# Design review: a nanobody against HesB

The starting design was a 126-residue nanobody (VHH), modelled with its CDR1 and CDR3 loops lying against strands of the Fe-S cluster assembly protein HesB from Nocardioides plantarum.

Target sequence: MLTLTENASTIVRDITAQPEHTETAGLRIAADGDPSSFTIAPVTGAEPADLVVEQAGATVFLDEGAAEVLDDKILDAAIDDQGRVEFALAHQA

Starting design: EVQLLESGGGLVQAGDSLRLSCAASGRTSSIRTMGWFRQAPGKEREFVAAIKLSKDDPYYADSVKGRFTISRDNAKNTVYLQMNSLKPEDTAIYYCAADTAIRLGIPYRESDYDYWGQGTQVTVSS

Folding the sequences together gives this model.
């Protein structure tokens, strides 16, 4: 199962804590048919077939392709020098 | 809206070097990755190189790896493609492209890119 670093959990919580977004909001990672490139966006809720990952108050939704490929990965995040959020992957083992 | 303007194309001989430039203007803060594609006569447009702007992290197609270098100048919102050891098969129209999506991985497909320049011709004679 995908896991998050402490930095990633903090950043995901911050991104998804919009006034219009309630307790169903999360960060969605989608393959959209391409297992080498995943799009990432905040959403107000999961799609019906999404895998839901919750860790340290952060909620991530994975489409079927992303769930399969990212099962053994660690999601990390950081803020770049322009204040933009960047995400990266590492292996768990 | 983002506008991209390529320059630096021309006619050179095999073994020569050439440097392409792509200047971005408009809402450049939305750009996450800049890339180069090329289209030879009668062929599909193909990926050449890309650079993720946040980490200055370059990526190359196998056919150009070791010969081409992508780089950028943050102060000028400009990306460069240094092309060394040019071959006749490098002859193509070279297009600059910009991707604004947040991604894990590299956008290798032309459908991944939101904005495109009009292209610059590179011709390599033997």
């Amino acid at each position: 199962m995908l896991t998050l670093t402490e930095n990633a959990s903090t950043i995901v919580r911050d991104i998804t804590a919009q006034p219009e977004h309630t307790e169903t909001a999360g960060l969605r990672i989608a393959a959209d048919g391409d297992p080498s490139s995943f799009t990432i966006a905040p959403v107000t809720g999961a799609e019906p077939a999404d895998l839901v990952v919750e860790q340290a108050g952060a909620t991530v939704f994975l489409d079927e392709g992303a769930a399969e490929v990212l099962d053994d990965k660690i999601l990390d995040a950081a803020i770049d020098d322009q204040g933009r959020v960047e995400f990266a992957l590492a292996h768990q083992a | 809206e983002v506008q991209l303007l390529e320059s630096g194309g021309g006619l050179v001989q095999a073994g020569d070097s050439l440097r392409l430039s792509c200047a971005a203007s408009g809402r450049t803060s939305s750009i996450r990755t800049m890339g180069w594609f090329r289209q030879a006569p009668g062929k599909e447009r193909e990926f050449v190189a890309a650079i993720k702007l946040s980490k200055d992290d370059p990526y190359y197609a196998d056919s150009v790896k070791g010969r081409f270098t992508i780089s950028r100048d943050n102060a000028k919102n400009t990306v460069y493609l240094q092309m060394n050891s040019l071959k006749p098969e490098d002859t193509a129209i070279y297009y600059c492209a910009a991707d604004t999506a947040i991604r894990l991985g590299i956008p290798y497909r032309e459908s991944d890119y939101d904005y495109w320049g009009q292209g610059t011709q590179v011709t390599v004679s033997s």

All structures and outcomes here were computed, and none was measured. Numbering runs sequentially along each chain and follows no antibody scheme.

In CDR3, Ile102 and Leu104 formed backbone hydrogen bonds with target Ile40 and Phe38, respectively, and set their side chains on a hydrophobic patch that included Phe87. Binder Arg109 formed a salt bridge with target Asp34. In CDR1, the backbone hydrogen-bonded to target Arg84, while binder Arg32 paired with target Glu86.

Each variant was made from the working design, the best so far, and compared with it. Edits were carried forward only where stated.

## 1. P107E

P107E sharply reduced predicted binding. Pro107 in CDR3 had only grazed target Ser37, and the variant could not be placed reliably. The proline may have supported the loop's shape, or the glutamate may have been repelled by target Asp32 and Asp34.

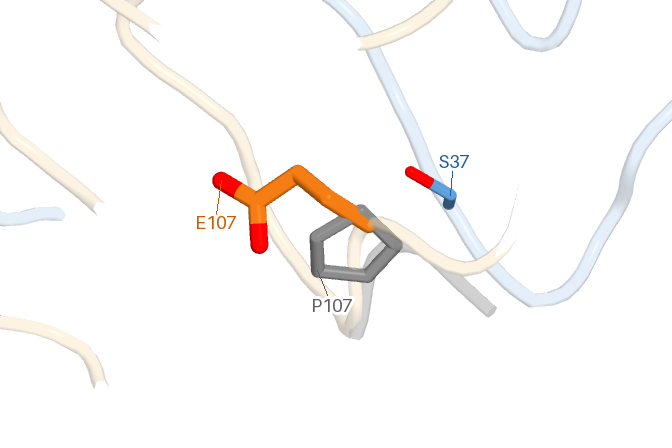
P107E beside target Ser37, with the old side chain in gray, the new one in orange and the target in blue. These views use one predicted model apiece and draw its polar contacts as dashes; the text goes by what most predictions agree on, which may be fewer bonds.

## 2. R32N/S54A/I102W/L104I

With R32N/S54A/I102W/L104I, predicted affinity rose greatly, and this became the working design. Trp102 kept the backbone bond to target Ile40, while its larger ring also reached Ile15, Leu27 and Pro42. Ile104 retained most of the leucine's hydrophobic contacts. In CDR2, Ala54 settled against target Arg84 and Glu86, whereas Asn32 in CDR1 gave up the arginine's salt bridge but removed a positive charge from beside target Arg84.

The pose shifted, bringing binder Lys52 and Leu53 onto the target and breaking the Arg109 salt bridge. Fuller coverage of the hydrophobic patch plausibly contributed, but no edit was isolated.

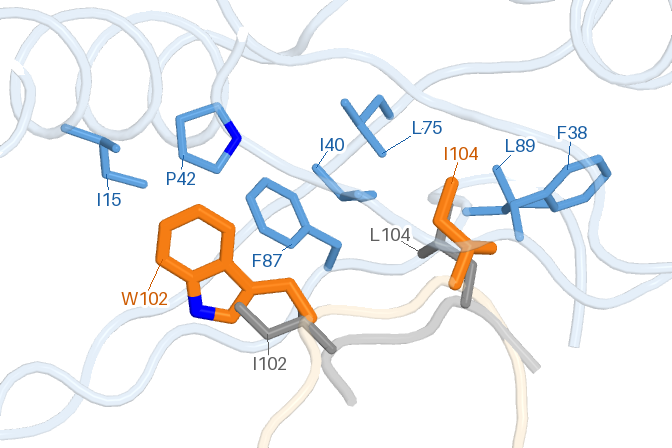
L104I and I102W with target Ile15, Phe38, Ile40, Pro42, Leu75, Phe87 and Leu89.

## 3. A54G/W102I/I104L/Y108E

A54G/W102I/I104L/Y108E was computed to be highly unfavorable, and no dependable pose emerged. It removed the broad Trp102 ring and the Ala54 methyl, and replaced binder Tyr108, which had hydrogen-bonded to target Asp34, with an acid. Lost packing and charge repulsion could both have mattered.

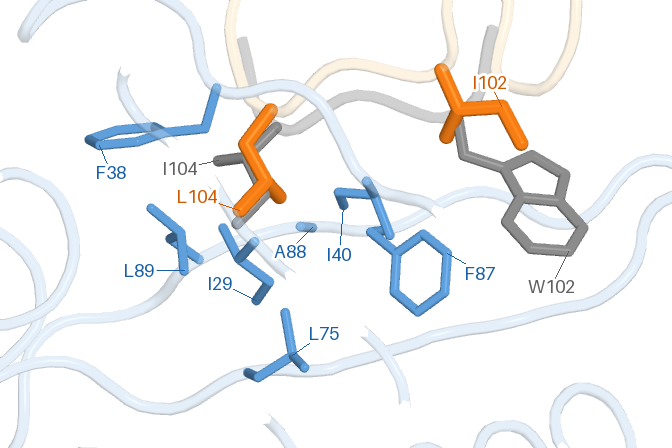
I104L and W102I with target residues including Ile29, Phe38, Ile40 and Phe87.

## 4. N32I/K52Y/A54W/W102F

The modelled interaction became much weaker with N32I/K52Y/A54W/W102F. Binder Lys52 and Ala54 had rested on target Glu86, where aromatic rings may not have fitted, and phenylalanine offered the hydrophobic patch less surface than Trp102. Placement was uncertain, and the effects could not be separated.

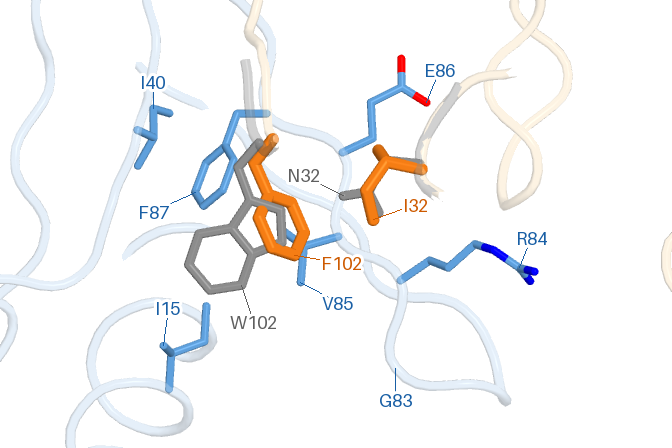
W102F and N32I laid onto the earlier design's pose, with target Ile15, Ile40 and Gly83 through Phe87.

## 5. I31Y

I31Y left predicted binding essentially unchanged. This CDR1 position hydrogen-bonded to target Arg84 through its backbone, which tyrosine did just as isoleucine had. That probably explained why the swap was tolerated.

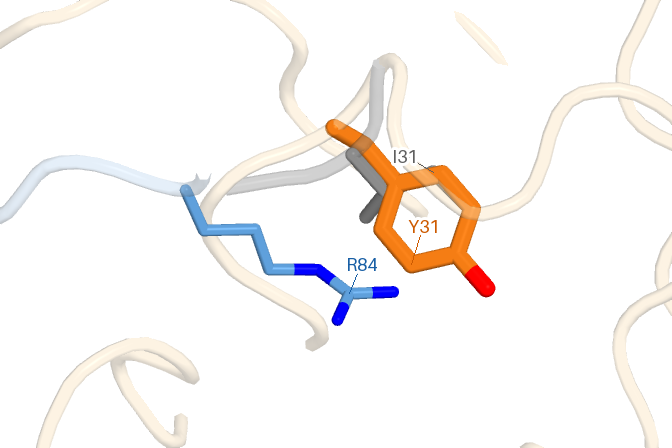
I31Y beside target Arg84.

## 6. K55P

Predicted affinity fell with K55P. Lys55 in CDR2 had lain against target Ala78 and Glu86, but proline only brushed Glu86, and binder Lys52 and Ala54 also lost their packing there. The short, rigid residue probably reshaped the loop, besides removing a positive charge near an acid.

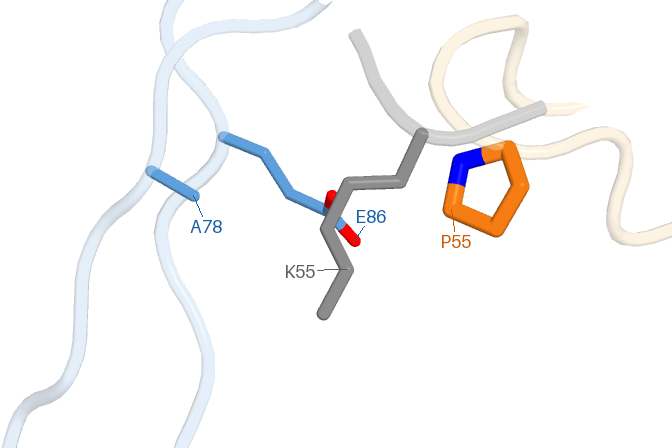
K55P with target Ala78 and Glu86.

## 7. I104S

I104S was expected to hurt binding severely. Ile104 had nestled among target Ile29, Phe38, Ile40, Leu75 and Leu89, and with serine the nanobody found no convincing position. A small polar side chain would leave that greasy surface uncovered, suggesting that this CDR3 position was an anchor.

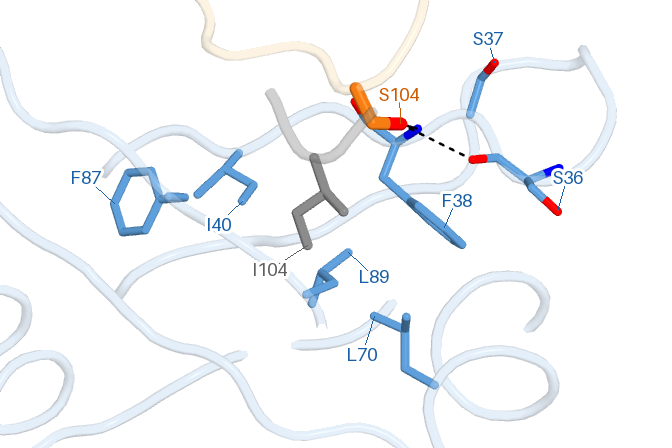
I104S with target residues including Phe38, Ile40, Phe87 and Leu89.

## 8. Y59F

Y59F was computed to be about neutral. Tyr59 in CDR2 had only skimmed target Glu86, and phenylalanine made no lasting contact, so the hydroxyl appeared to contribute little.

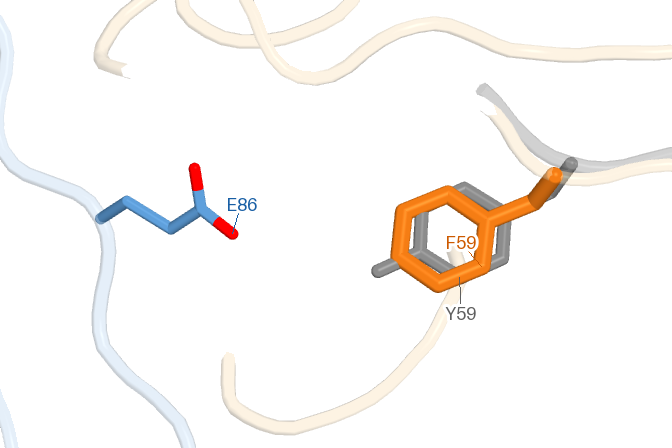
Y59F near target Glu86.

## 9. N32W

N32W greatly weakened the modelled interaction. Asn32 in CDR1 had made only light contact with target Arg84 and Val85, and the variant had no trustworthy pose. The position had held a long, flexible arginine in the starting design, so the difficulty may have been fitting a broad, rigid ring.

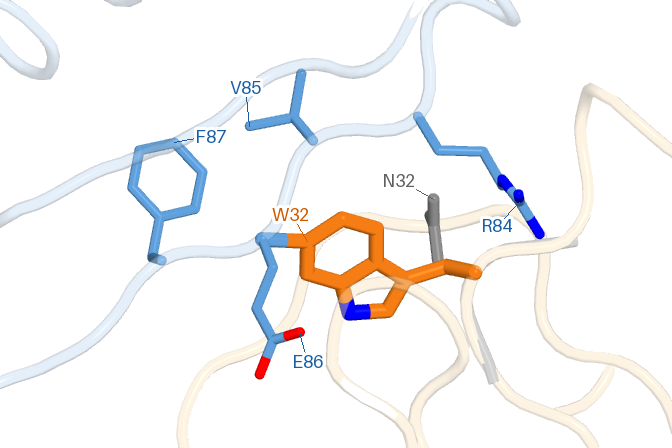
N32W with target Arg84, Val85, Glu86 and Phe87.

## 10. D112Q

D112Q improved predicted binding and was carried forward. Asp112 in CDR3 had sat close to target Asp32, like charge against like. Neutral glutamine lightly touched Asp32 and Ser37, and binder Arg109 regained its salt bridge to target Asp34. Relief of repulsion at this acidic loop was the likely cause, although binder Ile104 also traded contact with target Ile29 and Leu75 for Phe87.

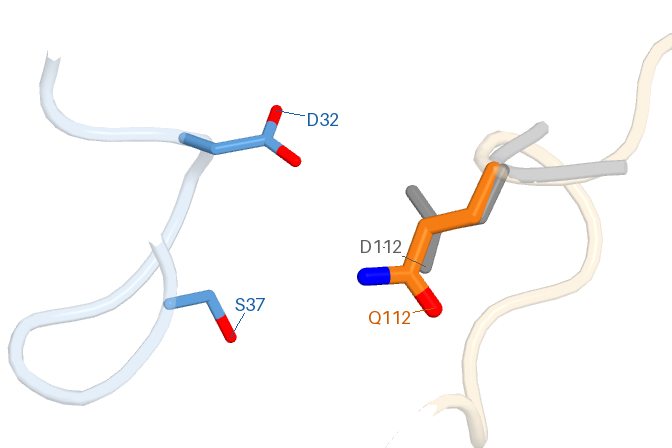
D112Q with target Asp32 and Ser37.

## 11. I31E/I104M/G105N/Q112S

Predicted affinity dropped steeply with I31E/I104M/G105N/Q112S, and the binding mode became unclear. Flexible methionine may have fitted the hydrophobic patch less well than Ile104, and Gly105, beside target Ser36, may have allowed a bend that asparagine disfavored. No single edit could be blamed.

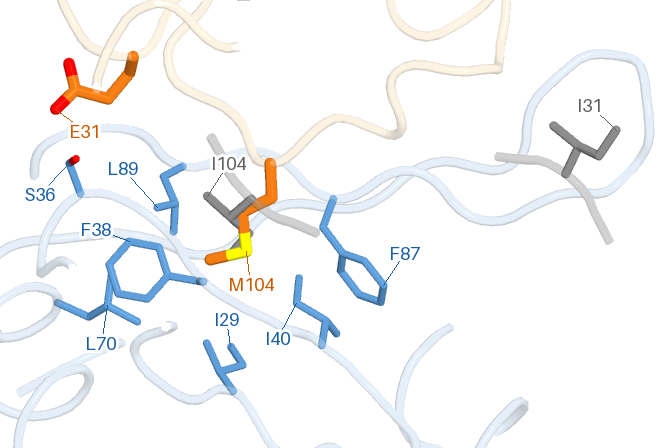
I104M and I31E with target residues including Ile29, Phe38, Ile40 and Phe87.

## 12. A54G

A54G was computed to be unfavorable. Ala54 had fitted against target Arg84, Val85 and Glu86, whereas glycine made only glancing contacts. Binder Thr28 lost its hydrogen bond to target Arg84, and Lys52 and Lys55 lost packing too, suggesting that the methyl helped seat the surrounding loops.

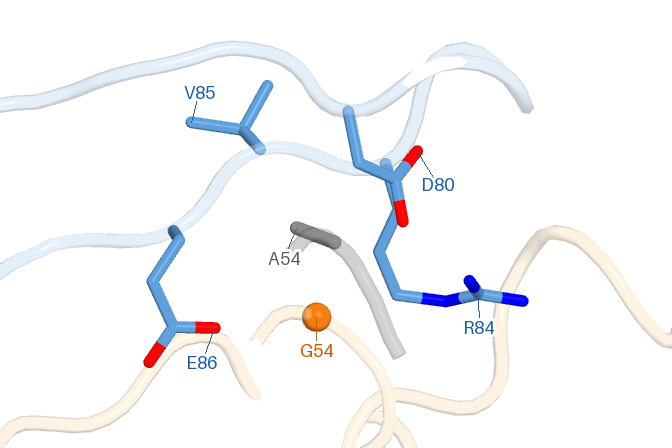
A54G with target Asp80, Arg84, Val85 and Glu86.

## 13. A54T

A54T reduced predicted binding. Threonine rested on target Asp80 and Glu86 but no longer on Arg84 or Val85. Binder Lys52 gained a salt bridge to target Glu86, yet Thr28 and Lys55 lost their backbone hydrogen bonds. Together with the glycine result, this pointed to a site best matched by alanine.

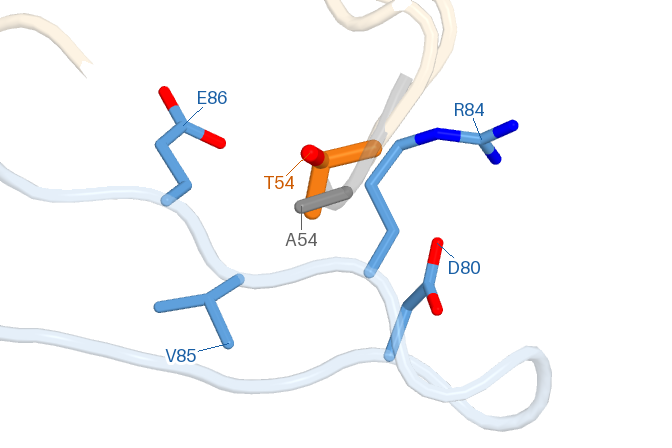
A54T with target Asp80, Arg84, Val85 and Glu86.

## 14. I106P

The modelled interaction grew stronger with I106P, which joined the working design. Ile106 in CDR3 had made no stable target contact, and proline only grazed target Ser36 and Ser37, so direct contacts hardly explained the gain. Proline may have stiffened the loop in a suitable shape. Elsewhere, binder Ile104 returned from target Phe87 to Ile29 and Leu75, framework Lys76 came against target Arg84, and binder Arg72 no longer sat near that positive charge.

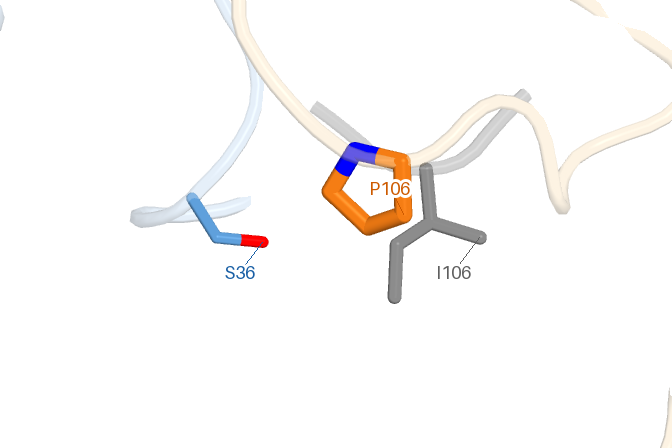
I106P beside target Ser36.

## 15. D57T

D57T lowered predicted affinity. Asp57 in CDR2 had lain against target Glu86 despite their shared charge, and threonine replaced this with a hydrogen bond. However, binder Lys76 lost its salt bridge to target Asp80 and its contact with Arg84, which binder Arg72 again approached. These changes may have outweighed the local benefit.

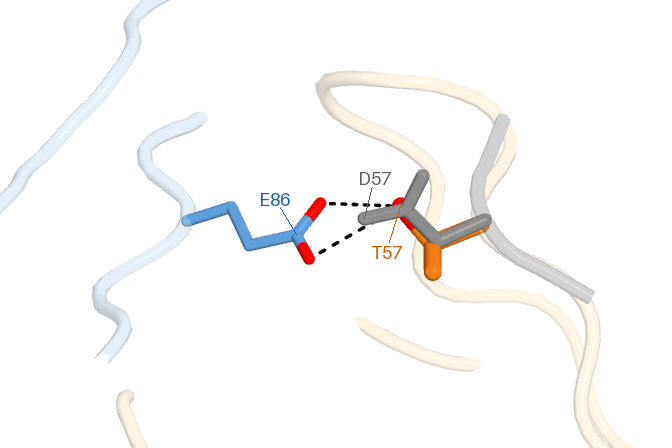
D57T beside target Glu86.

## 16. S29H/L53S/D57N/I104L

S29H/L53S/D57N/I104L was expected to hurt considerably. Leu104 still covered the hydrophobic patch and His29 remained peripheral. Ser53, however, lost the leucine's packing against target Arg84, and Asn57 left target Glu86. Binder Ile31 and Ala54 also lost their hold on target Arg84. The contacts suggested a loosening of CDR1 and CDR2, without singling out an edit.

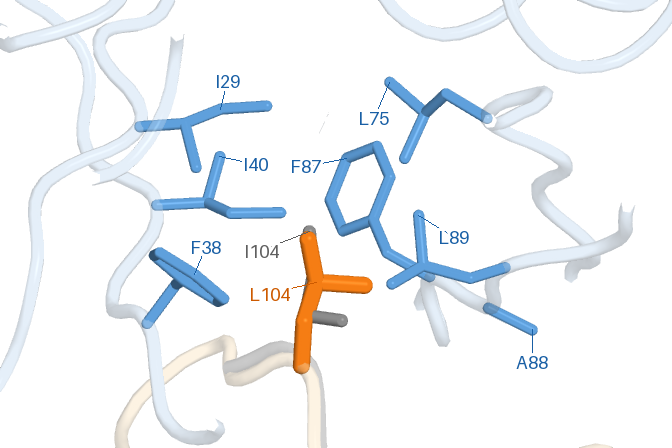
I104L with target residues including Phe38, Ile40, Leu75, Phe87 and Leu89.

## 17. Y59F

Y59F, repeated on the newer working design, made no appreciable difference to predicted binding. Again only a faint contact with target Glu86 disappeared, consistent with a position on the rim of the interface.

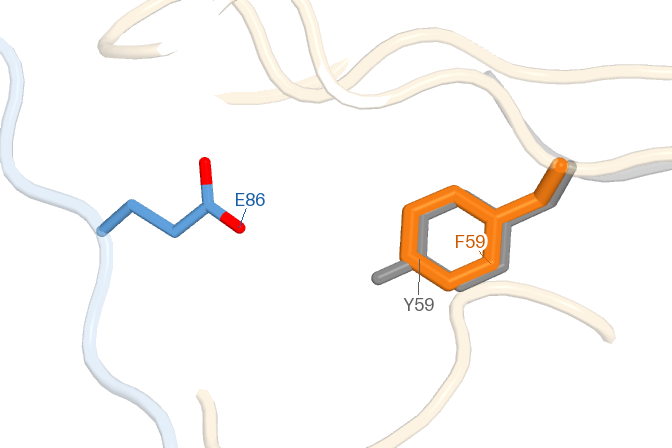
Y59F near target Glu86.

## 18. K52E

K52E was computed to be strongly unfavorable. Lys52 had lain against target Glu86, but glutamate kept no regular target contact, and neighboring binder Ala54 and Lys55 lost packing. Repulsion from Glu86 probably displaced this part of CDR2.

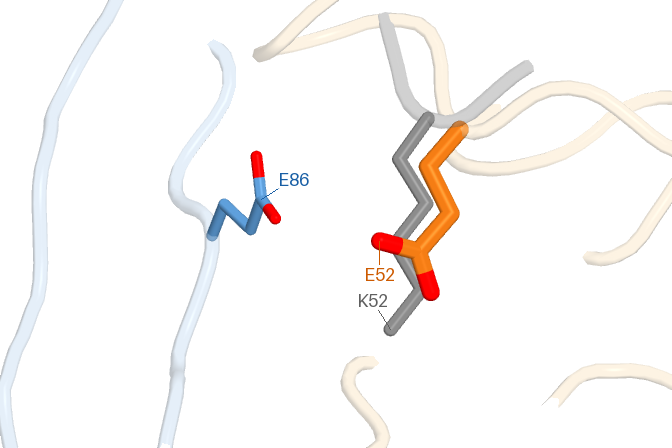
K52E near target Glu86.

## 19. R103Y

Predicted binding was much reduced by R103Y. Arg103 in CDR3 had formed a salt bridge with target Asp32. Tyrosine hydrogen-bonded to that residue and also lay against target Ser37, Phe38 and Thr39, while CDR2 lost some packing. The added surface apparently could not compensate for the missing charge pair and the looser CDR2.

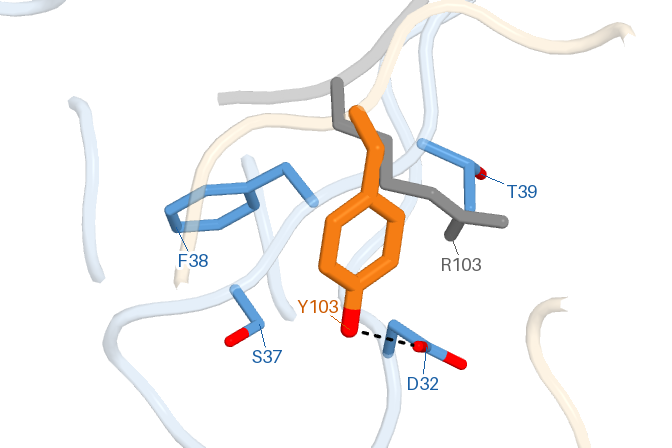
R103Y with target Asp32, Ser37, Phe38 and Thr39.

## The resulting design

The best design overall was variant 14, carrying R32N/S54A/I102W/L104I/I106P/D112Q. Its predicted binding was greatly improved over the start, and its interface was modelled with confidence.

Final sequence: EVQLLESGGGLVQAGDSLRLSCAASGRTSSINTMGWFRQAPGKEREFVAAIKLAKDDPYYADSVKGRFTISRDNAKNTVYLQMNSLKPEDTAIYYCAADTAWRIGPPYRESQYDYWGQGTQVTVSS

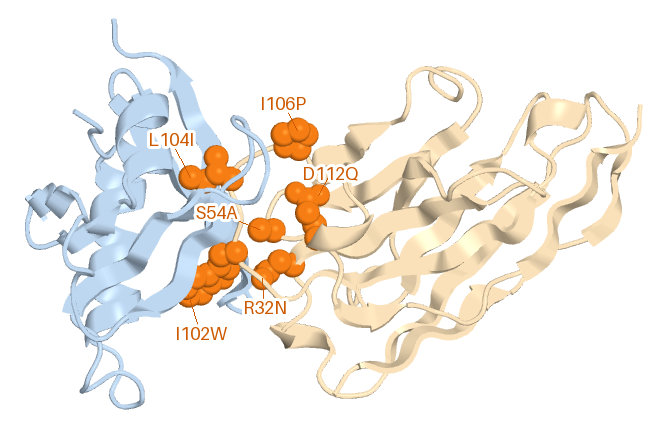
The final complex, with the target in pale blue, the binder in pale orange and side chains that differ from the start as orange spheres.

## What this target wants from a binder

The predictions favored a CDR3 that paired its backbone with target Phe38 and Ile40 and covered the adjoining hydrophobic patch with Trp102 and Ile104. The case for a hydrophobic residue at 104 was the most direct, since tryptophan at 102, and isoleucine versus leucine at 104, were tested only in combinations. Facing target Asp32 and Asp34, the favored arrangement was positive Arg103 and Arg109 with neutral Gln112. Prolines were preferred at binder positions 106 and 107, perhaps for loop shape.

Along target Arg84 to Glu86, the predictions favored a closely seated CDR2, with small Ala54 and lysines at 52 and 55. Binder Leu53, the CDR1 backbone and framework Lys76 supplied supporting contacts, while I31Y and Y59F were tolerated.

The computed results argued against acids at binder positions 52, 107 and 112, serine at 104, tryptophan at 32, proline at 55, and glycine or threonine at 54. They also cautioned against judging an edit by its own contacts: D57T and R103Y each made a plausible new interaction, yet contacts elsewhere were lost and predicted affinity fell.